Antibody Fv edits against a bacterial HMA domain-containing protein

Target, a bacterial HMA domain-containing protein: MADAYKVDGMTCGGCARSVSNAIIKAAPDAAVTVDLATGTVLVDGGIPAELVRQAVETAGFDFGGVAG

Starting Fv, numbered sequentially along each chain: VH: QVQLVQSGAEVKKPGASVKVSCKASGYNFTRGYIHWVRQAPGQGLEWMGYIIPIIDSTSYHQNFKDRVTMTRDTSISTAYMELSRLRSDDTAVYYCARDNGATPSGIYEVIWGQGTTVTVSS VL: DIVMSQSPSSLSASVGDRVTITCKSSQSLLYSGDGLSDLAWYQQKPGKSPKLLIYWASKRASGVPDRFSGSGSGTDFTLTISSLQPEDFATYYCQQEYSSYTFGQGTKLEIK

Backbone model:
């Protein structure tokens, strides 16, 4: 089951790709889906939230915490 | 192997609604996106929108947002597209397509259903 | 909405020919953060579903023969088939994935 995170600042397909790639670089077993419409990043693979936060911030976007 | 199987052909009158189903197999249905794309006879491909099944989130193209509803039932790995207030120019083949998102392999894949013909005639 | 314009609308060619199809977007598809453009190419044969050929302008999709290549960045993109095979006669579509998923109008490739 994927974990959902709020990520601010993603405006295009390239932003979504950059966030996704940063998460997979930090956690090579992850699968990532990005919903640009809601600013939600879905991470499957049991990845710790702090690792996701660091990857998102390193990619240049604002980590908004665990989504609902 | 990933497979999307769509419901059968439909014939509708103007003003009616149609609901096309797309049953997925061979992958975790809660990963990635399901897109809906249509193609009128002799015409090009027209993107209608997507749904992200795990969170039931949709994004619709402006041309369809007032008439389309995309839903899913994760218990049977099935996505649905419903188009209301049909007109003759909604006659088309309707496709679902699975977009796998970002995966560890870095390989991007899009797998398409076989298409569903919807004919709208008076 | 981002408008995608393909050229030519149709062309005829012989087996073995080198074929080039172009696609222009009404705005840049480039993401400066990684230098990639959100442009895909699809192949569709009559009566069949589309098949992904190229994504991110130049990356070949899984199982696609290496005679298919994509190039370009920003607003101007090209699909090249280096040595046309009998199974390559089809309609080709570009698609932007930058802010939605709109398609070009298609290029029909016919046998000469």
């Amino acid at each position: 089951m994927a974990d959902a995170y709020k990520v601010d600042g993603m405006t295009c397909g390239g932003c979504a790709r950059s966030v996704s790639n940063a998460i997979i670089k930090a956690a090579p077993d992850a699968a990532v889906t990005v919903d640009l419409a809601t600013g939600t990043v879905l991470v499957d693979g049991g990845i710790p939230a702090e690792l996701v936060r660091q990857a998102v911030e390193t990619a240049g976007f604002d980590f908004g915490g665990v989504a609902g | 192997q990933v497979q999307l199987v769509q419901s059968g052909a439909e014939v509708k009158k103007p003003g009616a609604s149609v609901k096309v189903s797309c049953k997925a197999s061979g992958y975790n249905f809660t990963r990635g996106y399901i897109h809906w794309v249509r193609q009128a006879p002799g015409q090009g491909l027209e993107w209608m929108g997507y749904i992200i099944p795990i969170i039931d989130s949709t994004s619709y193209h402006q041309n369809f947002k007032d008439r389309v509803t995309m839903t899913r039932d994760t218990s049977i790995s099935t996505a649905y597209m419903e188009l209301s207030r049909l007109r003759s120019d909604d006659t088309a083949v309707y496709y679902c397509a699975r977009d796998n998102g970002a995966t560890p392999s870095g390989i991007y894949e899009v797998i398409w259903g076989q298409g569903t013909t919807v004919t709208v005639s008076s | 909405d981002i408008v995608m314009s393909q050229s030519p609308s149709s062309l005829s060619a012989s087996v073995g020919d080198r074929v080039t199809i172009t696609c222009k977007s009404s705005q840049s598809l480039l993401y400066s953060g990684d230098g990639l453009s959100d442009l895909a190419w699809y192949q569709q044969k009559p009566g069949k579903s589309p098949k992904l050929l190229i994504y991110w302008a130049s990356k070949r999709a899984s199982g696609v023969p290496d005679r298919f290549s994509g190039s370009g960045s920003g607003t101007d993109f090209t699909l090249t088939i280096s040595s046309l095979q009998p199974e390559d006669f089809a309609t080709y579509y570009c698609q932007q994935e930058y802010s939605s998923y709109t398609f070009g109008q298609g290029t029909k490739l016919e046998i000469k």

All structures and binding effects here are computed predictions, not measurements.

1. Heavy-chain I52 rests against target T33 and D35, while light-chain E97 grazes target G13. Do I52L and E97D together tend to improve or spoil binding? They are predicted to spoil it badly. No reliable bound arrangement emerges, so neither edit can be singled out, conservative as both are. The starting design remains the running best.

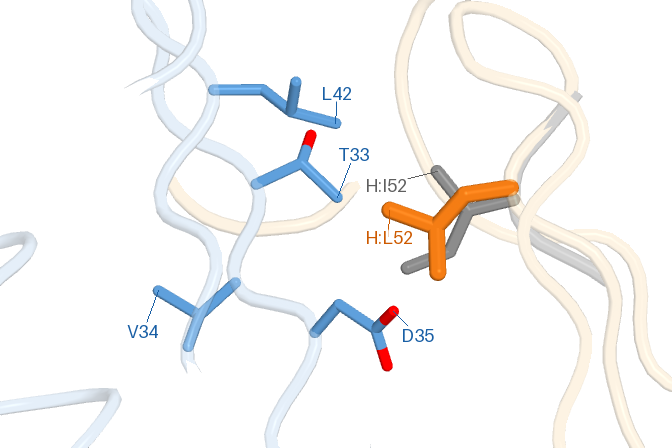
Heavy-chain I52L, with the old side chain gray, the new one orange, and target T33, V34, D35 and L42 blue. The close-ups each come from a single predicted structure, whose polar contacts are dashed; a bond that most other predictions lack is treated as absent in the text.

2. Heavy-chain A102 makes a backbone-to-backbone hydrogen bond with target V32. Which way does binding move when A102G joins heavy-chain I52V, beside target T33 and D35? Predicted binding moves sharply downward, and the Fv's placement becomes uncertain. Valine may leave a gap, or glycine may loosen the loop that presents the backbone bond.

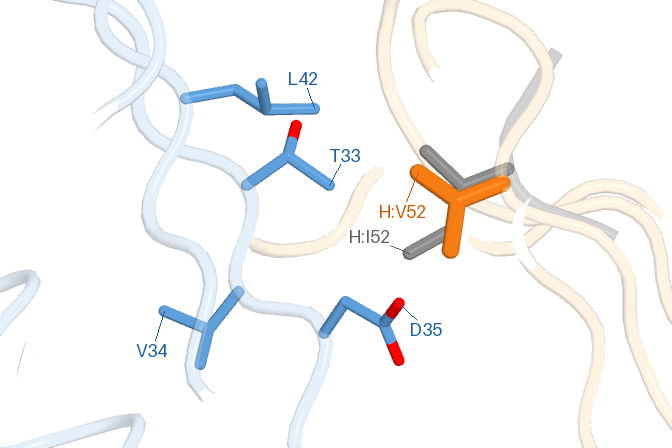
Heavy-chain I52V with target T33, V34, D35 and L42.

3. Heavy-chain I55 lies against target L42, and light-chain K59 has no lasting target contact. Is binding preserved with I55L and K59T? It is predicted to be preserved and improved, and both edits enter the running best. L55 now meets target T40, while T59 makes no stable contact. Leucine's different branching may suit this strand surface, although the round does not separate the edits.

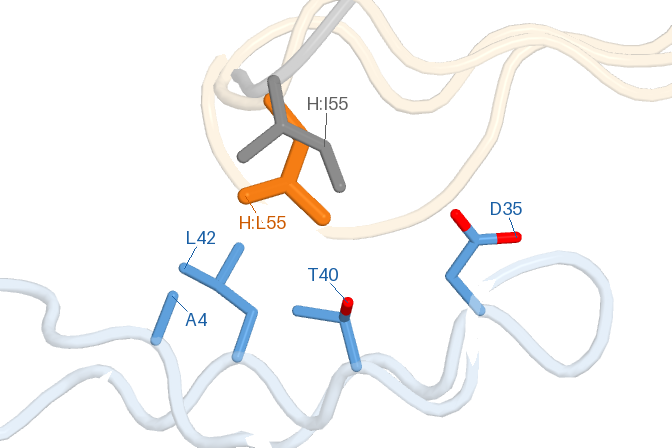
Heavy-chain I55L with target A4, D35, T40 and L42.

4. Heavy-chain I54, in CDR-H2, leans on target L42. Is I54V likely to strengthen binding? Yes, the prediction is stronger binding, and the edit is carried forward. V54 still touches L42, so the contacts do not explain the gain. Perhaps the smaller hydrophobic side chain fits more easily.

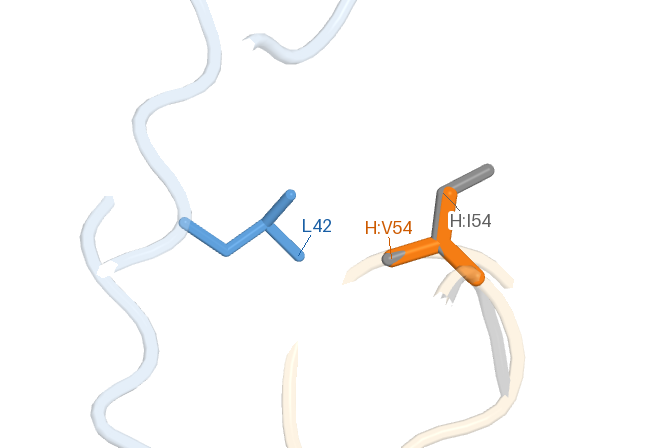
Heavy-chain I54V with target L42.

5. Light-chain Y31 covers G14, C15 and S18 on a target helix. Does Y31Q tend to help or harm binding? It is predicted to harm it severely, leaving no dependable model of the complex. A flexible, polar glutamine probably cannot replace the broad ring that lies against this helix.

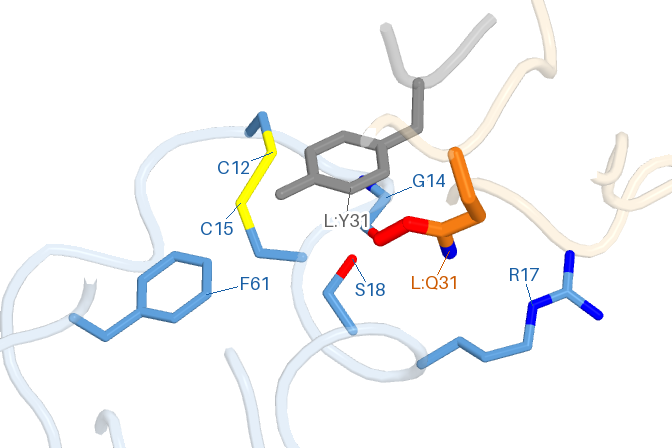
Light-chain Y31Q with target residues including G14, C15 and S18.

6. Heavy-chain A102 holds target V32 through its backbone. In which direction does A102V shift binding? Computed binding falls steeply. V102 keeps that hydrogen bond and adds packing against target S20 and I24, but the running best's hydrogen bond from heavy-chain N28 to target D44 disappears. The extra bulk may nudge the Fv out of position.

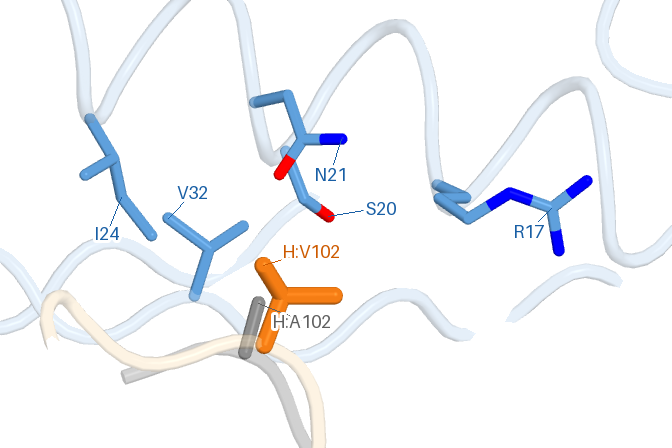
Heavy-chain A102V with target residues including S20, I24 and V32.

7. Light-chain D34 forms a salt bridge with target R17. Does binding hold up with D34Y? No, it is predicted to be greatly reduced. Y34 lies against target R17, S18 and N21 and hydrogen-bonds to N21, and heavy-chain L55 gains contact with target D35. However, the salt bridge is gone, heavy-chain N28 and Y50 lose their hydrogen bonds to target D44 and D35 respectively, and light-chain D38 stops packing against target G13. The new contacts apparently cannot repay these losses.

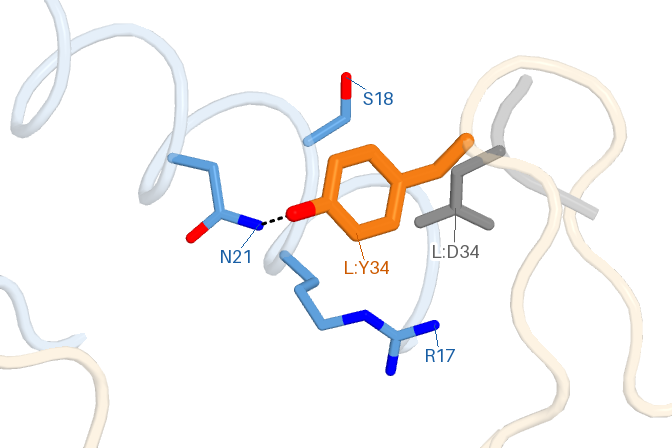
Light-chain D34Y with target R17, S18 and N21.

8. Light-chain Y31 sits over target G14, C15 and S18, and light-chain D34 pairs with target R17. Are Y31S and D34E likely to strengthen binding? No, they are expected to weaken it greatly, and no trustworthy arrangement is found. Since glutamate keeps the charge, round 5 makes the missing ring the likelier cause, though the longer acid may contribute.

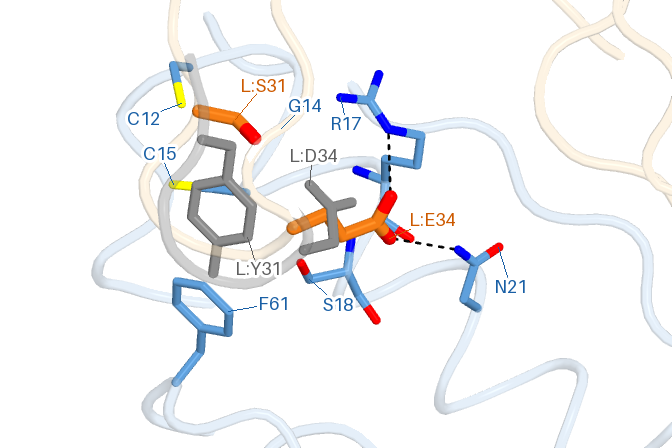
Light-chain Y31S and D34E with target residues including G14, C15, R17 and S18.

9. Heavy-chain I52 contacts target T33 and D35, while light-chain Y98 rests on target C12 and shares a backbone hydrogen bond with target G13. Do I52M and Y98M tend to improve or spoil binding? They spoil predicted binding badly, and the new contacts cannot be read reliably. Flexible methionine may be a poor substitute for the branched side chain, the ring, or both.

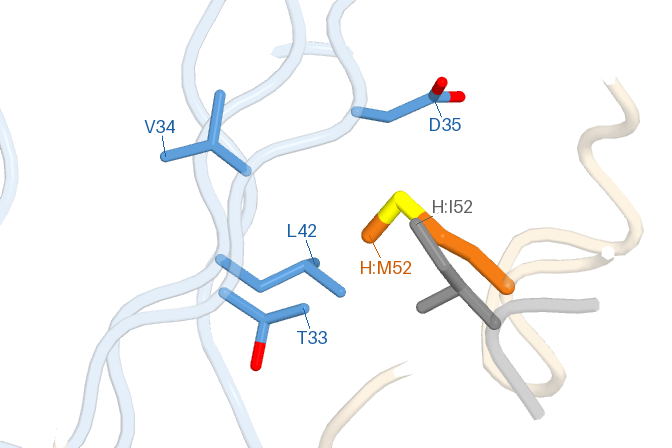
Heavy-chain I52M with target T33, V34, D35 and L42.

10. Heavy-chain R31 touches target A31 and forms a salt bridge with target D44. Which way does binding go when R31K accompanies heavy-chain I52A, next to target T33 and D35? The prediction drops far, with no convincing bound position. Alanine probably gives up packing, and lysine keeps arginine's charge without its hydrogen-bonding geometry. Either could matter.

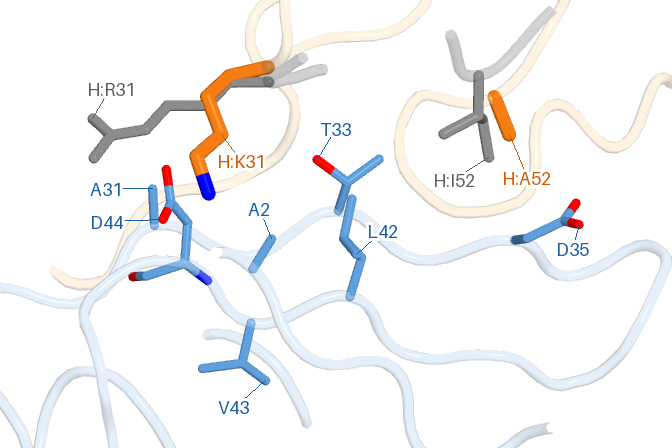
Heavy-chain R31K and I52A laid onto the earlier design's pose, with target residues including A31, T33, D35 and D44.

11. Heavy-chain Y33 lies along target T33 and V34 and hydrogen-bonds to the V34 backbone. Is binding preserved with Y33A? Yes, modelled binding is essentially preserved, though the running best keeps tyrosine. The alanine makes no consistent target contact, so the contacts do not explain this tolerance. The ring seems to contribute less than its position suggests.

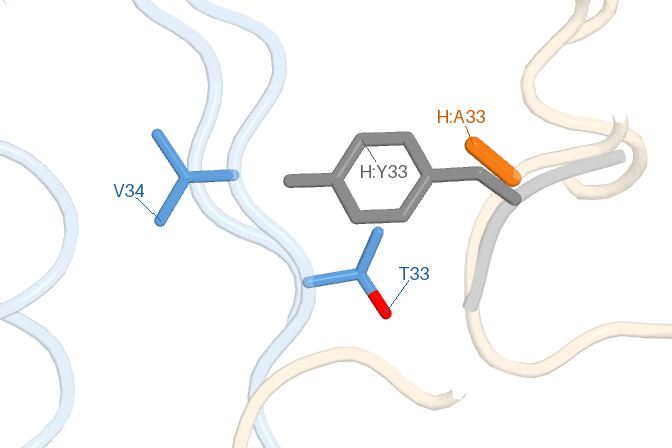
Heavy-chain Y33A with target T33 and V34.

12. Heavy-chain P104 nestles against target P28, D29 and A30. Light-chain D38 touches target G13, hydrogen-bonds to the target's G14 backbone and forms a salt bridge with its R17. Are P104R and D38E likely to strengthen binding? No, it is predicted to be far weaker, and the complex has no reliable geometry. Removing proline may relax CDR-H3, while glutamate may be too long for aspartate's close polar contacts.

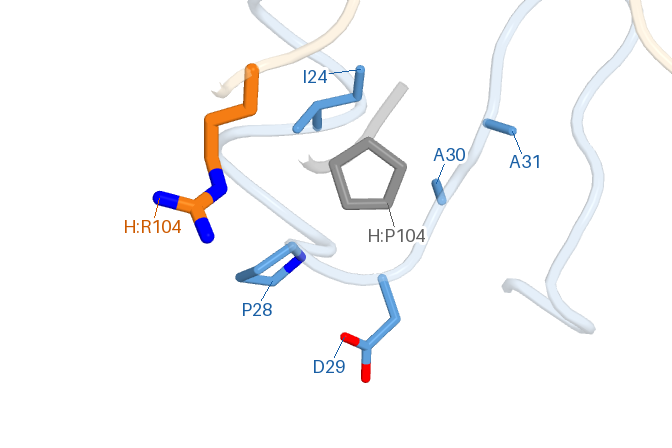
Heavy-chain P104R laid onto the earlier design's pose, with target residues including P28, D29 and A30.

13. Heavy-chain R31 meets target A31 and D44, and heavy-chain P104 meets the target loop from P28 to A30. Do R31N and P104R tend to help or harm binding? They are predicted to harm it. N31 touches and hydrogen-bonds to target D44, but loses the salt bridge and the A31 contact. R104 retains target P28 and forms a salt bridge with D29, but leaves A30. The new charge pair apparently does not offset what the edits remove.

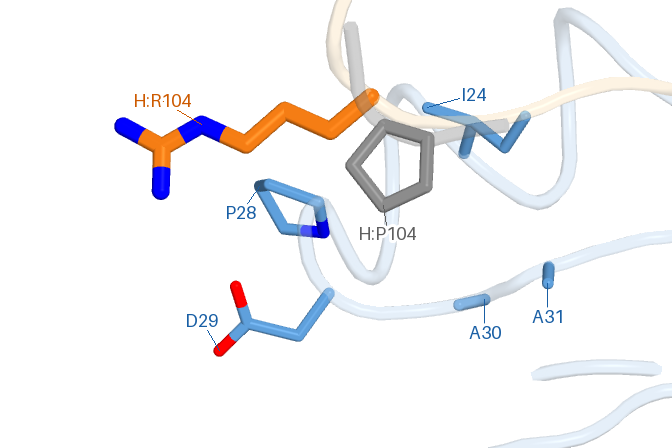
Heavy-chain P104R with target I24, P28, D29, A30 and A31.

14. Light-chain G33 and S99 make no persistent contact with the target. In which direction do G33D and S99I move binding? Upward: predicted binding improves, and both edits join the running best. D33 still has no stable target partner, and I99 only brushes target T11. These contacts explain little; either edit might help by steadying its loop.

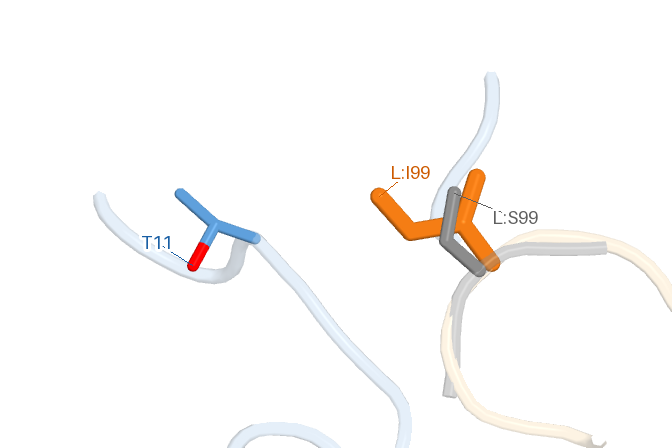
Light-chain S99I with target T11.

15. Heavy-chain S59 just reaches target A37, and light-chain I99 grazes target T11. Is binding preserved with S59R and I99L? No, it is reduced in the prediction. R59 settles against A37, L99 brushes target T11 and C12, and light-chain Y31 gains contact with C12. Meanwhile, heavy-chain L55 loses the contact with target L42 that it has in the running best. A small shift across the interface may be responsible, but neither edit is tested alone.

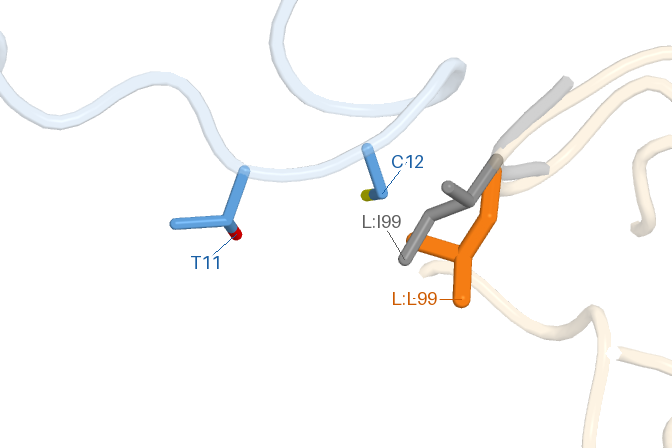
Light-chain I99L with target T11 and C12.

The overall best design comes from round 14 and is predicted to bind far better than the start. It carries heavy-chain I54V and I55L, with light-chain G33D, K59T and S99I.

Its sequence: VH: QVQLVQSGAEVKKPGASVKVSCKASGYNFTRGYIHWVRQAPGQGLEWMGYIIPVLDSTSYHQNFKDRVTMTRDTSISTAYMELSRLRSDDTAVYYCARDNGATPSGIYEVIWGQGTTVTVSS VL: DIVMSQSPSSLSASVGDRVTITCKSSQSLLYSDDGLSDLAWYQQKPGKSPKLLIYWASTRASGVPDRFSGSGSGTDFTLTISSLQPEDFATYYCQQEYISYTFGQGTKLEIK

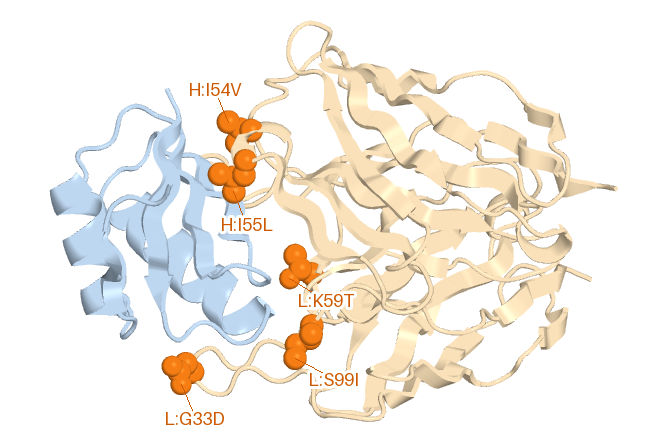
The whole final complex, with the target pale blue, the binder pale orange and side chains that differ from the start as orange spheres.

Around the target's C12 to S18 stretch, the predictions favor an aromatic ring at light-chain 31 and an acid at light-chain 34, facing target R17. Single edits support both choices. Light-chain L36, D38, W56 and Y98 complete this patch, though L36 and W56 go untested, and D38 and Y98 change only in pairs.

Along the target's strands, the predictions favor closely fitted aliphatic side chains: heavy-chain V54 and, less certainly, L55 and I52. Every replacement of I52 fares far worse, but always alongside another edit. Heavy-chain N28 and R31 supply polar partners for target D44, as heavy-chain Y50 and S57 do for target D35. In the heavy-chain CDR-H3, small A102 and probably rigid P104 are worth keeping, whereas heavy-chain Y33 can lose its ring with little predicted effect.

The predictions argue against removing the light-chain Y31 ring, enlarging heavy-chain A102, or trading an established salt bridge for extra packing. On this target, a new local contact can come with losses elsewhere in the interface.